User: Which surface of the target does this 66-residue minibinder cover? The target is a tyrosine recombinase from Escherichia coli.

Target sequence: MKNKADNKKRNFLTHSEIESLLKAANTGPHAARNYCLTLLCFIHGFRASEICRLRISDIDLKAKCIYIHRLKKGFSTTHPLLNKEVQALKNWLSIRTSYPHAESEWVFLSRKGNPLSRQQFLPYYLDFRW

Starting binder: DDEIEDKISNAEDKLWFLKLFAGYYQLQPSLSEEEKKEIAKEYKKKIKETEEELKRLKEERARLQQ

Predicted starting complex, target first:
């Protein structure tokens, strides 16, 4: 039976559990960015390199969808966005307007307005993959 | 200077992710209660160390702005 085995797997979280974790970690000047980035990774299974290269043009908030570029042997696809993801994106994009280089094509910006570095998030991000 | 702002920014992000993963591991059904206790102790230590580092960096920033 899958249900018992699924409850024992490390990478099995409900959406409610994910939201509770994200809400509890809401600190620091980049909290909205980190919240949004992490929620997208949980829901859509982004790799670190994929989420760091997410572009504004990959997101359609009106249609509630997101285009996911797979950099290796996976197929690029369009995924629906949950209402909670739309809200997290709206919140982050509003705050993003005050970052340097806010005209940039990259959704997630560093303090200096550059695309986020994989190196900064890779050790922590790999724990999500488990 | 800009170096100090980078260090503060990086420490703030580190703290954010440490708090996230501290909670994440407590929700893993494959971990025993003993394993969860050891992980919680380790993350509590890392969080405290990072908070102290952040305090020192912010004090350094204040001195540089005098």
């Amino acid at each position: 039976m899958k249900n018992k085995a699924d409850n024992k797997k490390r990478n099995f979280l409900t959406h409610s559990e994910i939201e509770s974790l994200l809400k509890a970690a809401n600190t620091g000047p980049h909290a909205a960015r980190n919240y949004c980035l992490t929620l997208l990774c949980f829901i859509h299974g982004f790799r670190a390199s994929e989420i760091c290269r997410l572009r504004i043009s990959d997101i359609d908030l009106k249609a509630k969808c997101i285009y996911i570029h797979r950099l290796k042997k996976g197929f690029s696809t369009t995924h629906p966005l949950l209402n909670k993801e739309v809200q997290a994106l709206k919140n982050w994009l509003s705050i993003r307007t005050s970052y340097p280089h806010a005209e940039s094509e990259w959704v997630f910006l560093s303090r200096k307005g550059n695309p986020l570095s994989r190196q900064q998030f890779l050790p922590y991000y790999l724990d999500f993959r488990w | 200077d800009d170096e100090i702002e980078d260090k503060i920014s990086n420490a703030e992000d580190k703290l954010w992710f440490l708090k996230l993963f501290a909670g994440y591991y407590q929700l893993q059904p494959s971990l025993s209660e003993e394993e969860k206790k050891e992980i919680a102790k380790e993350y509590k230590k890392k969080i405290k160390e990072t908070e102290e580092e952040l305090k020192r960096l912010k004090e350094e920033r204040a001195r540089l702005q005098q």

Model: The binder's first helix lies across a largely hydrophobic patch that includes target L21, L22, A25, F121, Y124 and F128. Beside it are the target's polar H30, R33 and N34, and its basic R111 and K112. Every structure and binding effect described here is computed rather than measured. Each mutant is compared with the template, the best design so far.

User: What happens with F to V at binder position 17, L to Y at 20 and Q to M at 28?

Model: Predicted affinity falls steeply. In the template, F17 rests against target N34, F121 and Y124, and L20 against target L21, L22, A25 and F128. The mutant has no reliable placement. Shrinking one side chain while enlarging the other may spoil the fit.

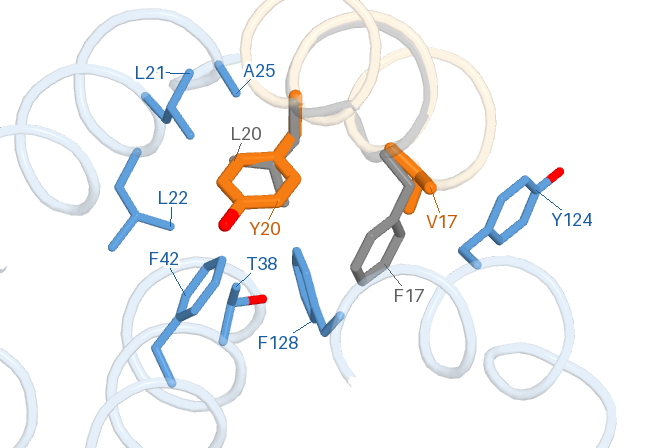
Changes L to Y at 20 and F to V at 17 are overlaid on the template's pose near target L21 and Y124, with old side chains gray, new ones orange and target residues blue. Throughout, dashed lines are the polar contacts of just the one model drawn; the text follows the consensus of the predictions, so the two can differ.

User: And W to Q at position 16, with F to K at 21?

Model: This mutant scores far below the template. Binder W16 touches target L22, A31, Y35 and T38 and hydrogen-bonds to the A25 backbone, while binder F21 meets target Y124 and F128. With both rings replaced by polar groups, no convincing complex emerges, plausibly because hydrophobic surface goes uncovered.

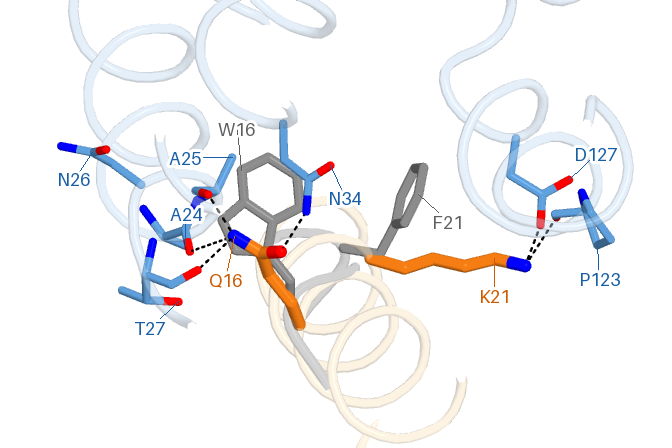
Changes W to Q at 16 and F to K at 21 appear with target A25, N34 and D127.

User: What about D to N at position 13 and L to F at 31?

Model: The pair is computed to be strongly unfavorable. Binder D13 forms a salt bridge with target R33 and a hydrogen bond with N34. Asparagine hydrogen-bonds to both but lacks the charge. That is the likelier cause, since position 31 makes no lasting contact either way.

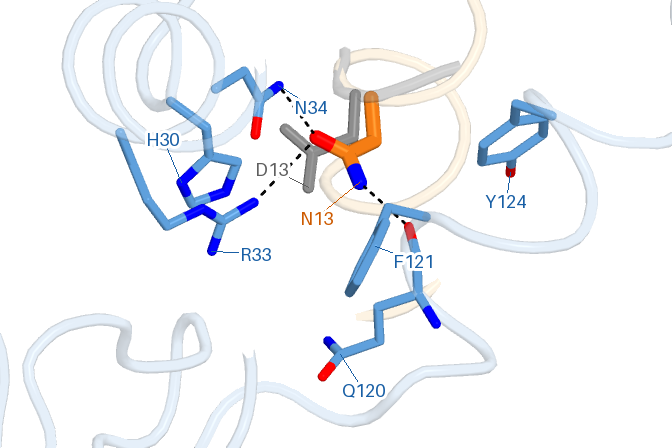
The D to N change at 13 is shown with target R33, N34 and Q120.

User: How about D to E at position 13, L to G at 20 and Q to N at 28?

Model: A much weaker binder is expected, and its position on the target is uncertain. Glutamate keeps the charge that pairs with target R33 but is longer, while glycine removes binder L20's packing and may loosen the helix.

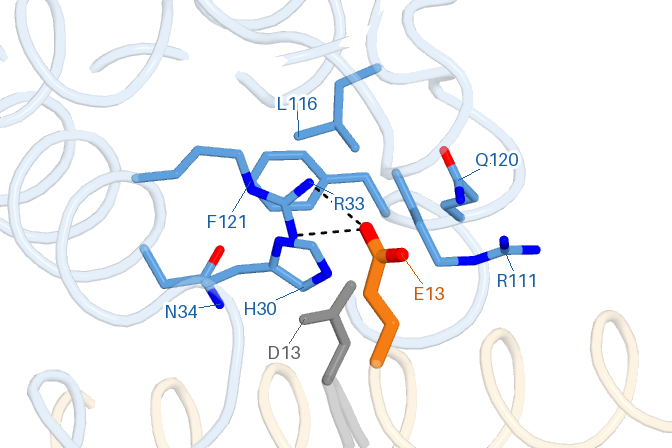
The D to E change at 13 is drawn with target H30, R33 and N34.

User: What comes of D to E at position 6, F to S at 21 and S to E at 30?

Model: Predicted affinity falls sharply. Position 6 loses its salt bridges to target R111 and K112, and serine only grazes target Y124, where phenylalanine also reaches D127 and F128. Either loss could matter.

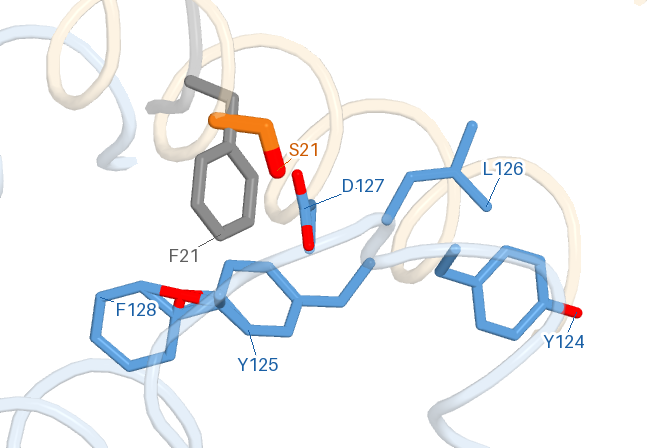
The F to S change at 21 appears with target Y124, D127 and F128.

User: And P to Y at position 29, with S to D at 30?

Model: This mutant scores above the template and replaces it. Binder P29 lies against target N7 and K8, whereas tyrosine just brushes target E17, and the new aspartate brushes target N11. These sparse loop contacts do not explain the gain.

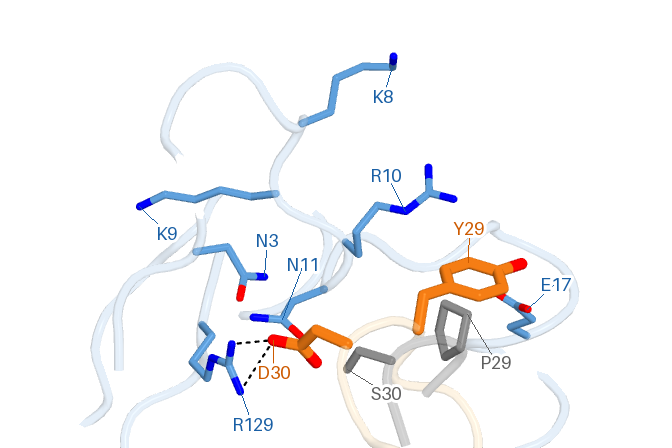
Changes P to Y at 29 and S to D at 30 are shown with target K8, N11 and E17.

User: What about K to D at position 14, F to V at 21 and Y to I at 29?

Model: The combination is computed to be highly unfavorable, with no dependable pose. In the template, K14 leans on target Y124, and F21 on target Y125 and F128. The shorter replacements probably cannot reach these rings as well.

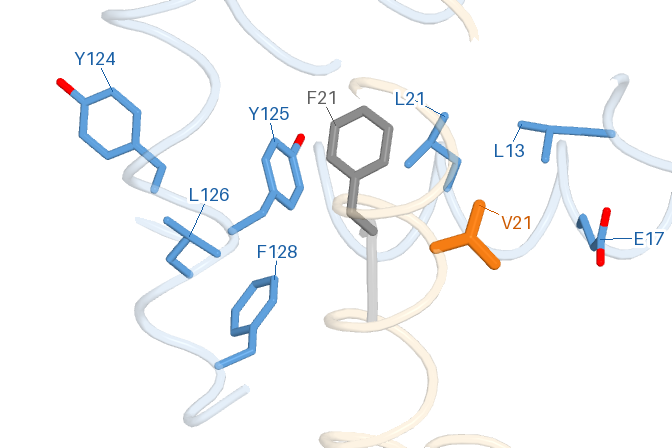
The F to V change at 21 is drawn with target Y124, Y125 and F128.

User: What do E to W at position 12 and Y to P at 29 do?

Model: Predicted affinity rises, making this the template. Glutamate touches only target P29, while tryptophan spreads along target T27, G28 and P29, a loop that may suit a flat ring. The binder's restored proline meets target N11 and could also contribute.

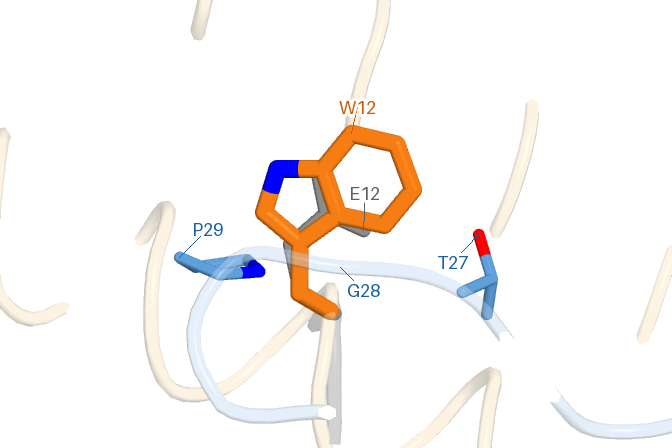
The E to W change at 12 appears with target T27, G28 and P29.

User: And D to W at position 13, with P to T at 29?

Model: It scores far below the template and cannot be placed with confidence. Binder D13 engages target H30, R33 and N34, a polar site that probably has little use for a bulky, uncharged ring. The binder also gives up the proline touching target N11.

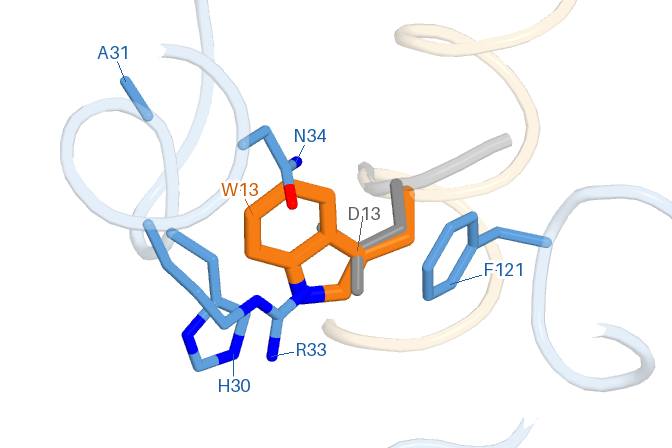
The D to W change at 13 is overlaid on the template's pose near target H30, R33 and N34.

User: How about D to Q at position 1 and W to L at 16?

Model: This is expected to be a far weaker binder. Leucine keeps tryptophan's contacts with target A25 and N34 but loses N26, A31 and Y35, and the binder shifts. Position 1 has no stable contact, so the missing ring is the likely cause.

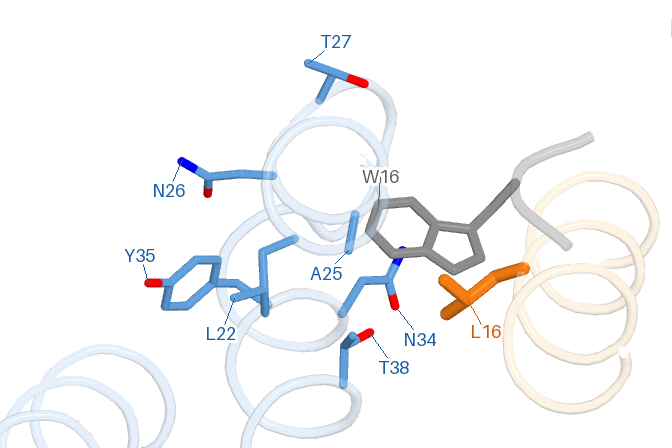
The W to L change at 16 is shown with target A25, N34 and Y35.

User: What about D to N at position 1, I to V at 4 and W to Y at 16?

Model: The set is computed to be favorable, and all three changes enter the template. Tyrosine keeps most of tryptophan's neighbors, adds target T27 and hydrogen-bonds to the target's Y35 backbone. A ring tipped with a hydroxyl may suit this partly polar site, though the other two changes, both off the interface, could help indirectly.

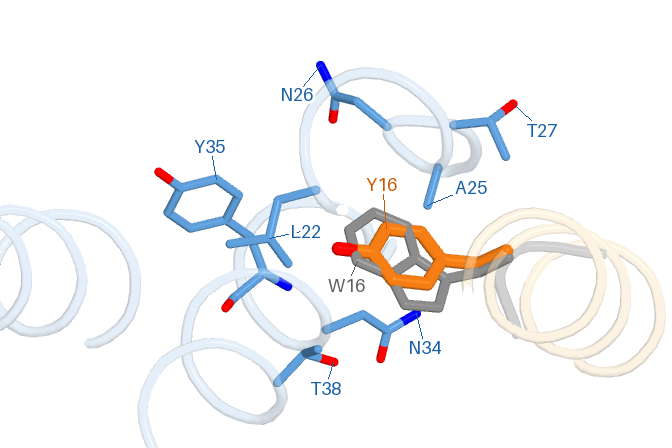
The W to Y change at 16 is drawn with target A25, T27 and Y35.

User: And Y to A at position 16, Y to F at 25 and D to A at 30?

Model: Predicted affinity falls. Alanine loses the hydrogen bond to target Y35 and only skims the site that tyrosine fills. That probably matters most, as binder positions 25 and 30 hardly touch the target before or after.

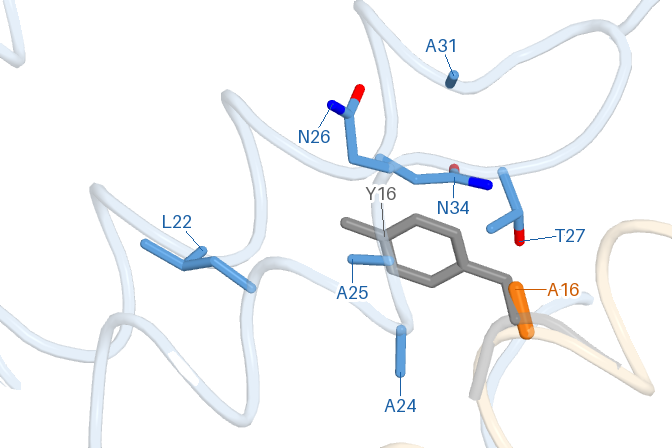
The Y to A change at 16 appears with target A25, T27 and N34.

User: What follows from F to L at position 17 and L to W at 27?

Model: The mutant scores below the template. At 17, leucine keeps target F121 but trades N34 and Y124 for Y125. At 27, tryptophan meets the same target L13, E17 and L21 as leucine, so its bulk finds no new partner. Either change may be responsible.

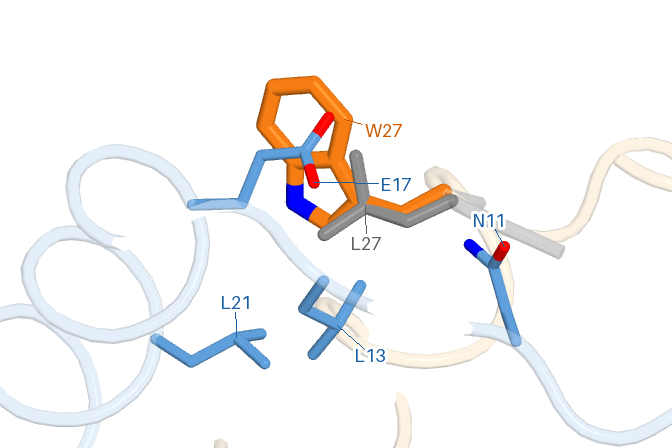
The L to W change at 27 is shown with target L13, E17 and L21.

User: How about K to R at position 14 and D to T at 30?

Model: Predicted affinity is essentially unchanged, so the template stays. Arginine lies against target Y124 as lysine does and adds a hydrogen bond, but binder F17 loses contact with that tyrosine, perhaps offsetting it. Position 30 stays off the interface.

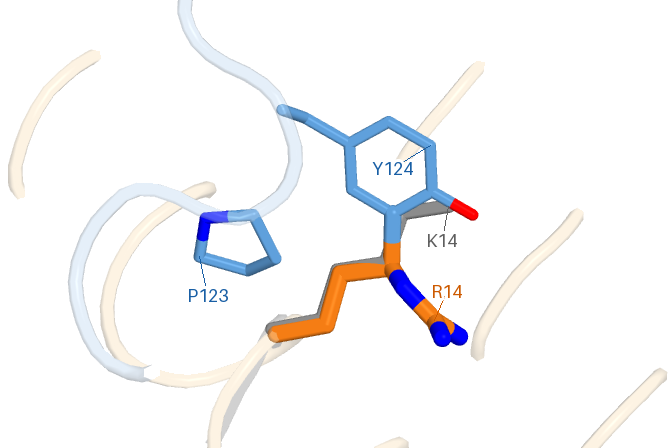
The K to R change at 14 is drawn with target P123 and Y124.

User: And Y to W at position 16, F to M at 21 and G to M at 23?

Model: Together they are computed to be very unfavorable. Binder F21 contacts target Y124, Y125, F128 and W130, and methionine retains only F128. Tryptophan still fills its site and binder M23 gains target A24 and A25, so the lost aromatic packing is the main suspect.

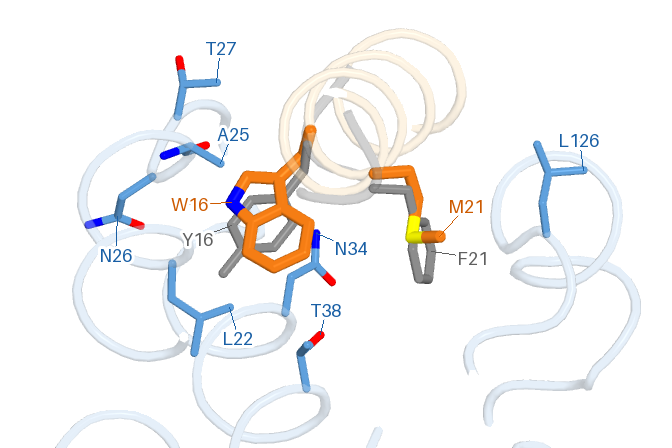
Changes Y to W at 16 and F to M at 21 appear with target A25, N34 and L126.

User: What about Y to E at position 16, F to L at 17 and F to Y at 21?

Model: Much weaker binding is expected, and no trustworthy pose results. The template's three rings span the target from A25 and N34 to F128. Burying a charge at 16 is plausibly costly, though the other changes may share the blame.

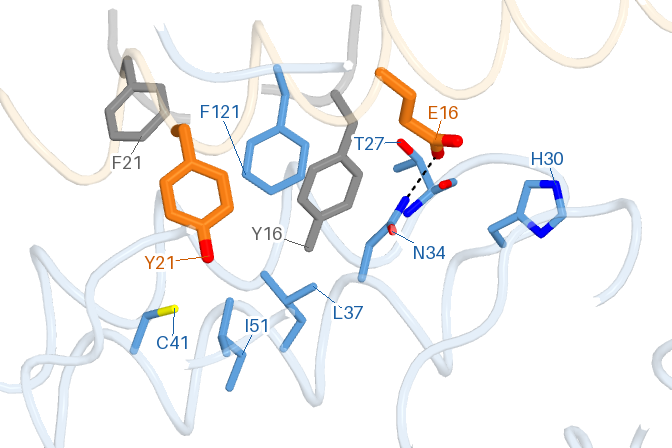
Changes Y to E at 16 and F to Y at 21 are shown with target T27, N34 and F121.

User: Which design is best overall?

Model: The current template, which scores far above the start. It carries D to N at position 1, I to V at 4, E to W at 12, W to Y at 16 and S to D at 30, with proline back at 29.

Final binder: NDEVEDKISNAWDKLYFLKLFAGYYQLQPDLSEEEKKEIAKEYKKKIKETEEELKRLKEERARLQQ

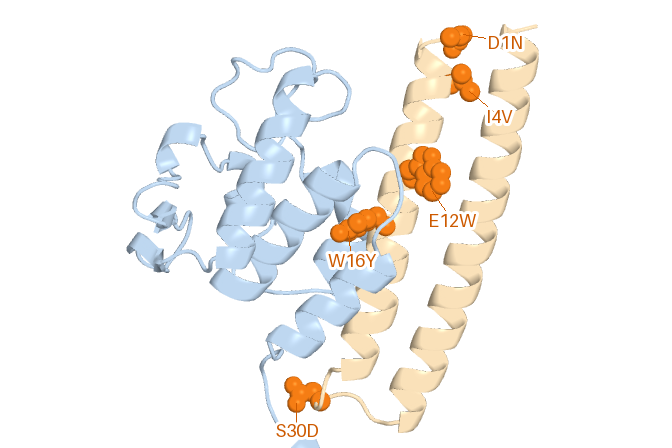
The whole final complex shows the target in pale blue and the binder in pale orange, with side chains that differ from the start as orange spheres.

User: So what does this target want from a binder?

Model: The predictions favor a helix with an aromatic and leucine-rich face, though each position's role is inferred because every mutant combines changes. They favor tyrosine at 16 near target N34 and Y35, phenylalanines at 17 and 21 against the target's aromatic cluster, and tryptophan at 12 along the target loop at G28. Binder L20, Y24 and L27 cover the patch around target L21. Acidic residues complete the interface, with binder D13 pairing with target R33, and binder D2 and D6 with target R111 and K112. Position 14 appears to accept lysine or arginine. The predictions argue against removing the rings at 16, 17 or 21, replacing the aspartate at 13, or putting glycine or tyrosine at 20.